Shaping a nanobody against a YCII-related protein

Oily side chains favor burial, while charged ones need water or a polar partner, and a surface that mixes the two asks a binder to satisfy both at once. That was the problem posed by a largely helical site on a YCII-related domain-containing protein from Actinomycetaceae. All structures and binding outcomes described here came from computation, and none was measured.

The target sequence: MSTFAVIYTYDPAQTALTTEVRPRHREFLKMLFDKGALKASGPMAGGRALIVVDAESENKARELLADDPFNKAGVLANVEIAEWTVIYGPWA

The starting nanobody, of 118 residues: EVQLVESGGGLVQPGGSLRLSCTASGMKRDKHYMGWYRQAPGNQRELAATIIGSTFALYADSVKGRFTISRDKNTVYLQMNSLKPEDTAVYYCHLEGFNPDTGIYEYWGQGTQVTVSS

Predicted starting complex, target first:
Amino acid sequence: MSTFAVIYTYDPAQTALTTEVRPRHREFLKMLFDKGALKASGPMAGGRALIVVDAESENKARELLADDPFNKAGVLANVEIAEWTVIYGPWA
Amino acid sequence: EVQLVESGGGLVQPGGSLRLSCTASGMKRDKHYMGWYRQAPGNQRELAATIIGSTFALYADSVKGRFTISRDKNTVYLQMNSLKPEDTAVYYCHLEGFNPDTGIYEYWGQGTQVTVSS
């Protein structure tokens, strides 16, 4: 089990749809947070968001987030996923 | 229709063990999350253990090291060792999933009583 940093970059041409879908997206992330799989999430500067999850592998982290309404609506211009070794943090 | 069939509760002495099982059927989607919640008299229902996929288990602090959750496809098990009187509760199987169009959906078992008493 490893920690993964996932960075969403929003498509700026889809801002209206992103705003419409955001409540469903937050509901989805809340479910993962309540189960303990999501450790943190929030917006980042530059039209991005950080999502921190635990998963067995990068592919499993991608699968964990596959049902995210943002993915289904096609509002993400890019998704970056990298394993993150947490040295200092409240979940370390 | 989704159905959750639980078994394995009962009366046990402190230090004893019980194994709960729950089999889910009737799901229309393949991806779902299963776990166990418990409710002692006068308390709110609380998460005891959940499993994501087949191997990623999460536990409440009060049961860590004593309880082990495992899953074989649509059947979830809770092995409860070193039981204490404070583990006395109704244990509920919980199934949860997410539909992008309609949101969170969940189902609860009928509950099985676990009583730890000398």

Residues are numbered sequentially along each chain, not by an antibody scheme, and CDR1, CDR2 and CDR3 are the nanobody's binding loops. The starting design could not be placed reliably on the target. Each step altered the best design so far and was compared with it, and replacements were carried forward only when the prediction improved.

With tyrosine in place of Phe56 in CDR2 and threonine in place of Ile104 in CDR3, binding was predicted to be enhanced. A defined pose emerged. Tyr56 lay against the target's Met1, Ala55 and Leu64 and hydrogen-bonded to the backbone of its Asp54. Thr104 touched the target's Glu27 and Met31, bonding to Glu27 through both backbone and side chain. Each replacement added a hydroxyl that found a partner, which plausibly helped, though neither could be credited alone. Both were kept.

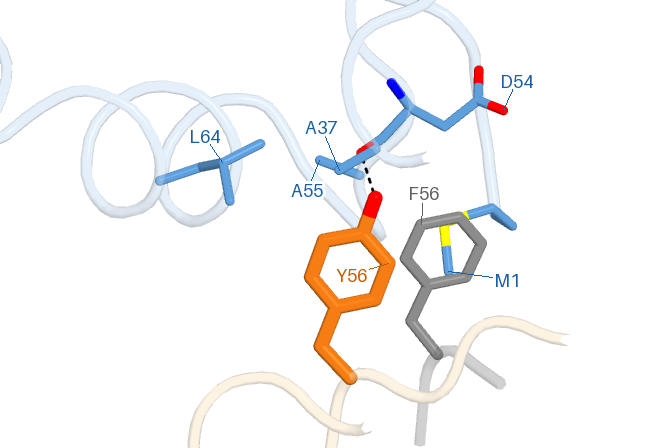
Tyrosine (orange) in place of Phe56 (gray), with the target's Met1, Ala37, Asp54, Ala55 and Leu64 in blue. Only one of the repeated predictions is pictured each time, with dashes for its possible hydrogen bonds; the text goes by what most predictions agree on, which may be fewer bonds.

After tyrosine was put in place of Glu96 in CDR3, the predicted affinity was far lower. Glu96 had rested against the target's Met31 and formed a salt bridge, a pairing of opposite charges, with its Lys35. The variant had no dependable pose. A bulky neutral ring could not supply that pairing, which may have been an anchor.

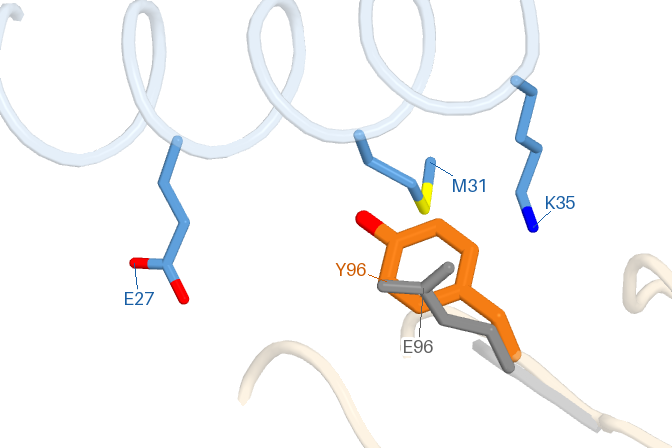
Tyrosine in place of Glu96, overlaid on the earlier pose, with the target's Glu27, Met31 and Lys35.

The short version for leucine in place of Tyr33 in CDR1 and arginine in place of Tyr56: much worse predicted binding. Tyr33 had lain against the target's Met31 and Lys35, and Tyr56 against the patch around its Leu64. With both rings gone, the placement became uncertain. Leucine lacks a broad flat face and arginine brought charge to a mostly nonpolar patch, so either could have been responsible.

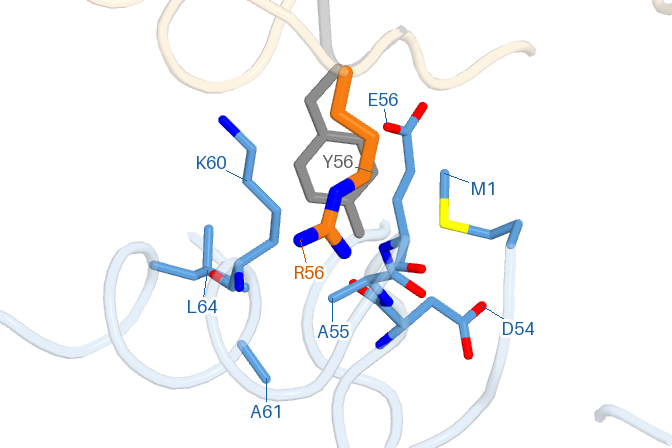
Arginine in place of Tyr56, overlaid on the earlier pose, near the target's Met1, Asp54, Lys60 and Leu64.

As a result of asparagine in place of Thr50 in CDR2 and arginine in place of Gly97 in CDR3, computed affinity decreased. Asn50 touched the target's Lys35 as threonine had, and position 97 made no lasting contact in either form. Tyr56 gained contact with the target's Ala37, but the framework's Leu47 lost touch with Lys35. The fit around that lysine may have loosened, through either replacement.

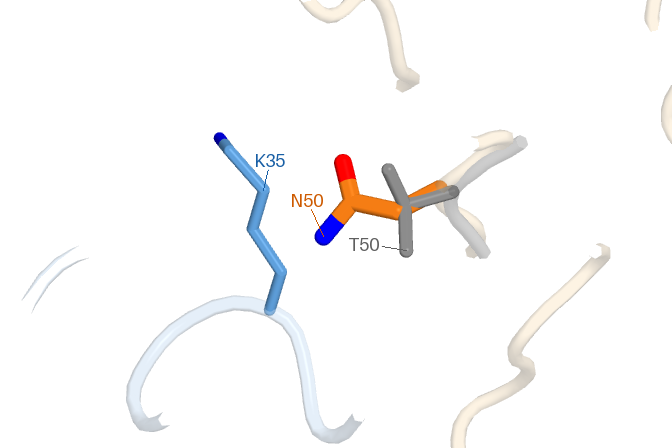
Asparagine in place of Thr50, beside the target's Lys35.

When we introduced glutamine in place of the nanobody's Lys31 in CDR1, what we saw was looser predicted binding. The lysine had formed a salt bridge with the target's Asp67. Glutamine still reached Asp67 but offered no charge, and the nanobody's Arg29 now sat close to the target's Lys72, positive beside positive. Trading an attraction for a repulsion probably explained the decline.

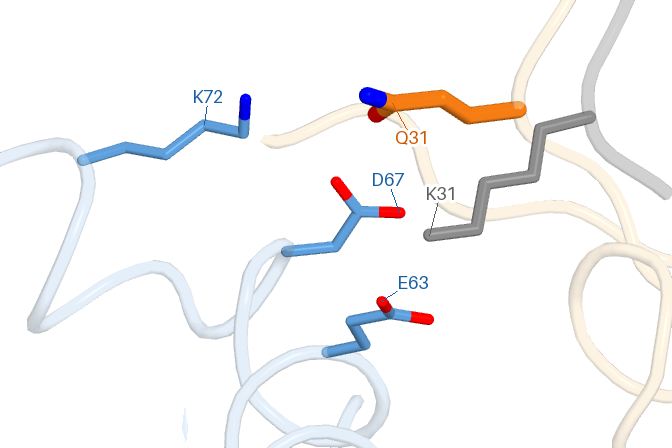
Glutamine in place of Lys31, with the target's Glu63, Asp67 and Lys72.

With serine in place of Gly97, predicted binding was maintained at about the same level. Neither residue engaged the target consistently, although Tyr56 again picked up the target's Ala37. A small side chain seemed to be tolerated here without contributing, and glycine stayed.

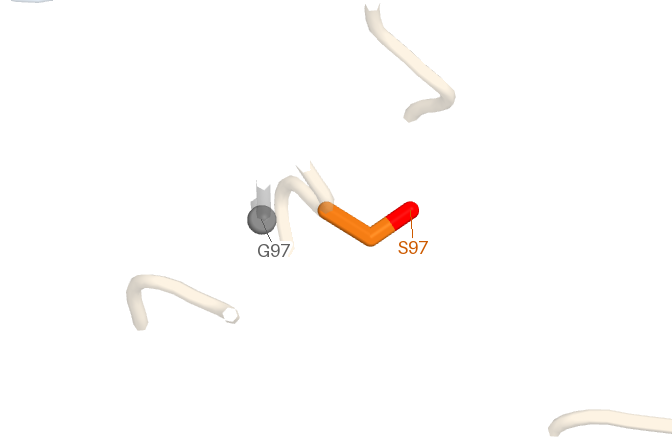
Serine in place of Gly97, with no target residue near enough to be drawn.

After valine was put in place of Thr55 in CDR2, the modelled affinity was lower. Thr55 had only grazed the target's Glu56, yet the variant could not be positioned with confidence. So faint a contact did not explain the result. Valine has nearly the shape of threonine, so the hydroxyl may have mattered to the loop itself or to its contact with water.

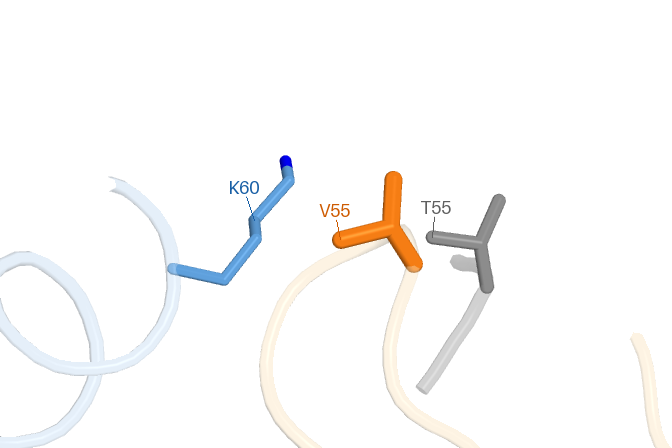
Valine in place of Thr55, near the target's Lys60.

The short version for tryptophan in place of both Tyr56 and CDR3's Asp101: binding was predicted to be far weaker. The bond from Tyr56 to the target's Asp54 and the one from Asp101's backbone to its Arg24 gave way to an unresolved pose. Tryptophan is larger than either residue and lacks both the hydroxyl and the negative charge. Crowding or lost polar chemistry at either position could have been the cause.

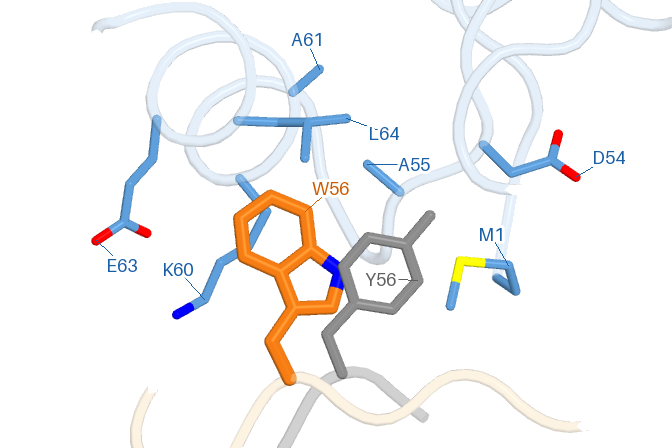
Tryptophan in place of Tyr56, near the target's Met1, Asp54, Ala55 and Leu64.

As a result of threonine in place of Tyr33 and glutamate in place of Asp101, predicted affinity fell sharply. No credible pose remained. Threonine was probably too short to cover the target's Met31 and Lys35 as the ring had. Glutamate preserved the charge at 101, but its extra length might have disturbed the loop whose backbone met the target's Arg24. The two effects could not be separated.

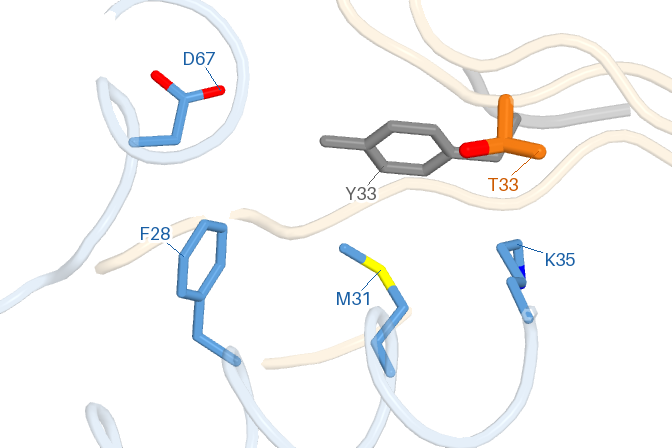
Threonine in place of Tyr33, with the target's Phe28, Met31, Lys35 and Asp67.

When we introduced valine in place of Ile52 in CDR2 and phenylalanine in place of Tyr56, the modelled binding was looser. Both original residues had touched the target's Leu64, and the variant lacked a settled pose. Each replacement trimmed something small: a methyl group at 52, and at 56 the hydroxyl suited to bonding with the target's Asp54 backbone. This fitted a role for that hydroxyl without proving it.

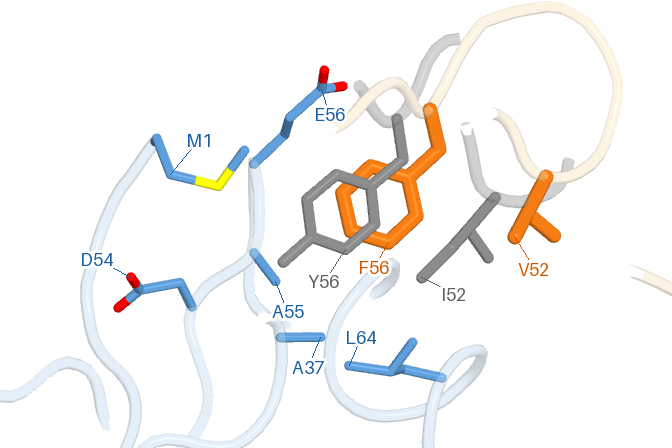
Phenylalanine in place of Tyr56 and valine in place of Ile52, near the target's Met1, Asp54, Ala55 and Leu64.

With glycine in place of Thr104, expected binding was greatly reduced. Threonine had hydrogen-bonded to the target's Glu27 and nestled against its Met31, whereas the glycine variant found no clear placement. Glycine retains a backbone able to bond, but has no hydroxyl or methyl and makes a loop more flexible. Because this replacement came alone, it pointed directly to the value of Thr104.

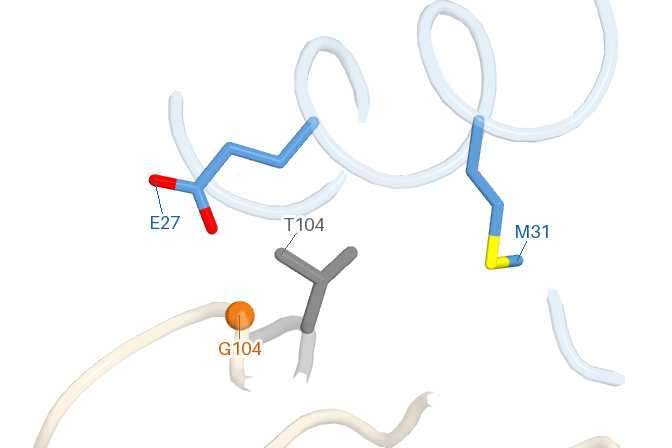
Glycine in place of Thr104, with the target's Glu27 and Met31.

After glycine was put in place of Thr50, the computed affinity was much lower. The threonine had leaned on the target's Lys35, and without it the pose was no longer trustworthy. Removing the side chain may have left a gap beside the lysine or weakened the nanobody's strand, since threonine favors strands and glycine does not.

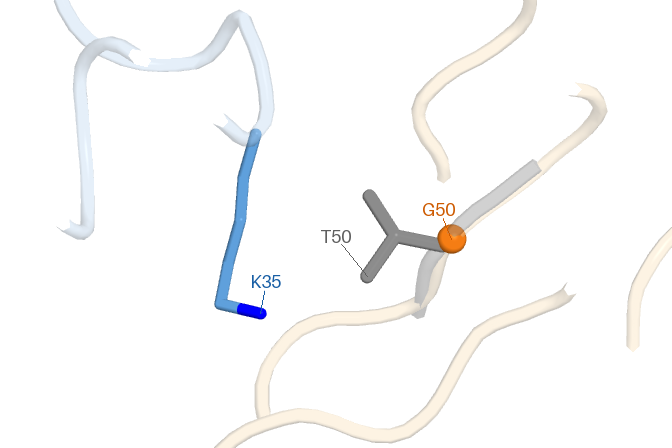
Glycine in place of Thr50, overlaid on the earlier pose, beside the target's Lys35.

The short version for phenylalanine in place of Tyr33 and isoleucine in place of Leu58 in CDR2: better predicted binding. Phe33 retained the target's Met31 and Lys35 and also reached its Leu32. Position 58 went from touching the target's Gly36 and Ala37 to touching Lys35 and Ala37. The framework's Tyr37 and CDR3's His94 gained hydrogen bonds to Lys35, and Tyr56 reached Ala37. A ring without a hydroxyl may have settled more closely on this greasy stretch of helix. The pair became part of the best design so far.

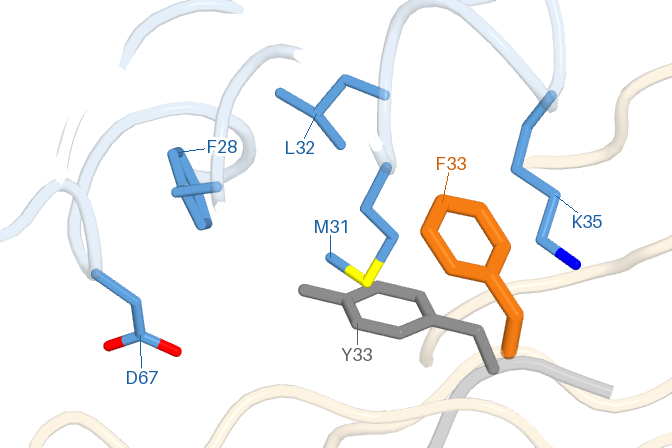
Phenylalanine in place of Tyr33, with the target's Phe28, Met31, Leu32, Lys35 and Asp67.

As a result of isoleucine in place of Phe33 and asparagine in place of Asp101, modelled affinity dropped steeply. Ile33 touched the target's Met31 and Lys35 but missed Leu32, while Asn101 preserved the backbone bond to its Arg24. The nanobody's Ile52 gained contact with the target's Leu64, but Leu47 and Glu96 no longer pressed against Lys35, and His94 lost its bond to it. These losses suggested the missing ring was at fault, although the lost charge at 101 could also have counted.

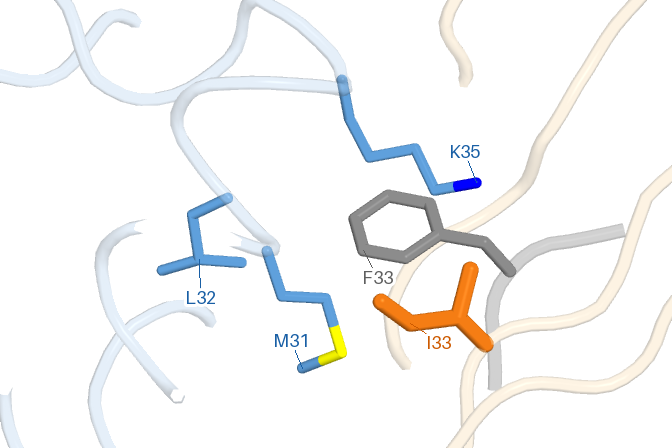
Isoleucine in place of Phe33, with the target's Met31, Leu32 and Lys35.

When we introduced alanine in place of Glu96 and valine in place of Gly97, predicted binding became far looser. Glu96 had touched the target's Met31 and paired with its Lys35, while Gly97 had just brushed Met31. The variant could not be located reliably. A small neutral residue at 96 had now fared as badly as a large one, consistent with a need for the charge, though valine may also have strained the loop.

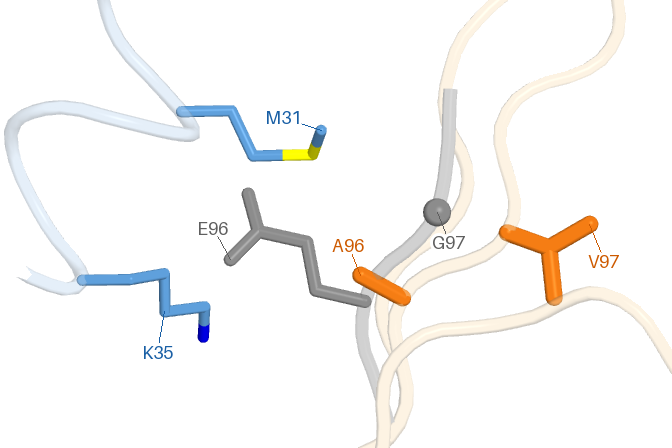
Alanine in place of Glu96 and valine in place of Gly97, overlaid on the earlier pose, with the target's Met31 and Lys35.

With leucine restored in place of Ile58, binding was predicted to be enhanced. Both residues touched the target's Lys35 and Ala37, so the contacts did not account for the gain; leucine's branching, farther from the backbone, may simply have fitted better. Leucine was kept. The best design so far now differed from the one preceding the Phe33 and Ile58 pair only at position 33, which assigned that earlier gain to phenylalanine.

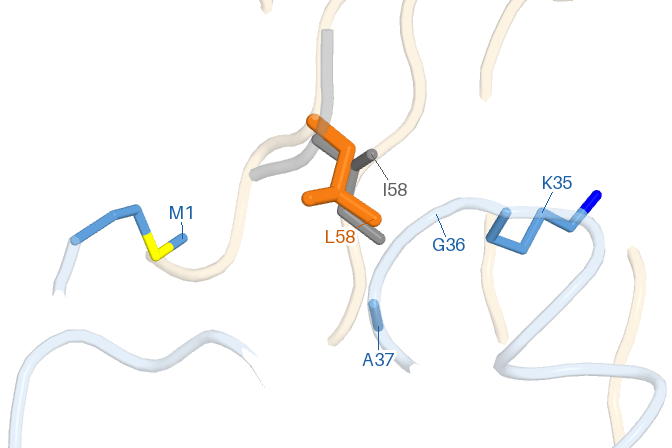
Leucine in place of Ile58, with the target's Met1, Lys35, Gly36 and Ala37.

After glutamine was put in place of Phe33, the expected affinity was far lower. The ring had spanned the target's Met31, Leu32 and Lys35, and no convincing pose survived its loss. A flexible polar amide was probably a poor cover for those hydrocarbon surfaces.

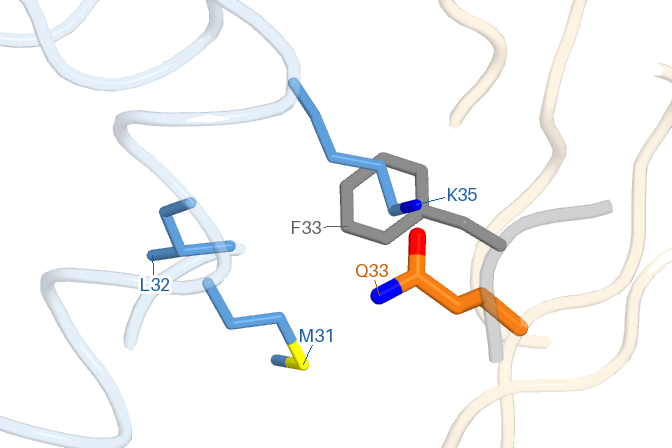
Glutamine in place of Phe33, with the target's Met31, Leu32 and Lys35.

The short version for glycine in place of Phe33: much worse computed binding. Nothing was left at this position to meet the target's Met31, Leu32 and Lys35, and the placement was again doubtful. Together with glutamine, this suggested that the position needed a substantial nonpolar side chain.

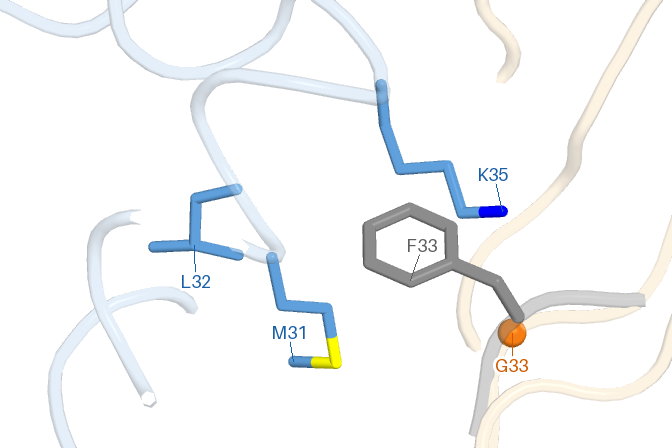
Glycine in place of Phe33, overlaid on the earlier pose, with the target's Met31, Leu32 and Lys35.

The best design overall carried phenylalanine in place of Tyr33, tyrosine in place of Phe56 and threonine in place of Ile104. It was predicted to bind far better than the start, with moderate confidence in the modelled interface.

Its sequence: EVQLVESGGGLVQPGGSLRLSCTASGMKRDKHFMGWYRQAPGNQRELAATIIGSTYALYADSVKGRFTISRDKNTVYLQMNSLKPEDTAVYYCHLEGFNPDTGTYEYWGQGTQVTVSS

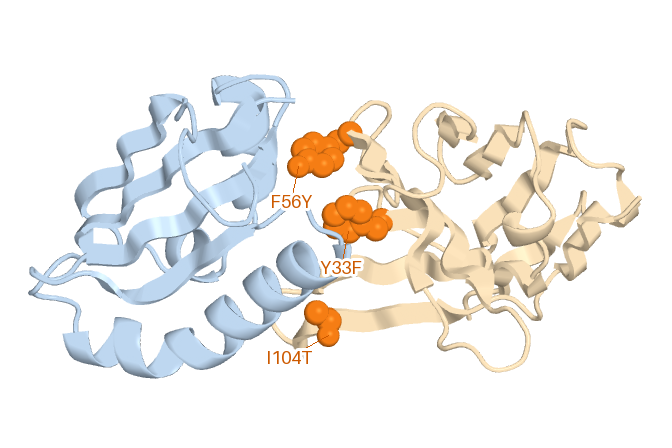
The final complex, with the target in pale blue, the nanobody in pale orange and the side chains that differ from the start as orange spheres.

The predictions favored a binder that enclosed the target's Met31 and Lys35. On the nanobody, that meant an aromatic ring at 33, preferably phenylalanine, and a negative charge at 96. Leu47, Thr50 and Leu58 lined the lysine, while Tyr37 and His94 hydrogen-bonded to it. Phe98, never varied, lay across the target's Arg24, Glu27, Phe28, Met31 and Pro69.

Around that center, the predictions favored well-matched polar groups: a positive Lys31 for the target's Asp67, a small hydroxyl-bearing Thr104 for its Glu27, and Tyr56 to cover the patch at Leu64 while bonding to the Asp54 backbone. Asp101, whose backbone met the target's Arg24, was best retained, although it and Tyr56 were only ever replaced alongside other residues. The models disfavored neutralizing either salt bridge, giving up the ring at 33, cutting Thr50 or Thr104 down to glycine, and even the modest swaps to valine at 55 or isoleucine at 58.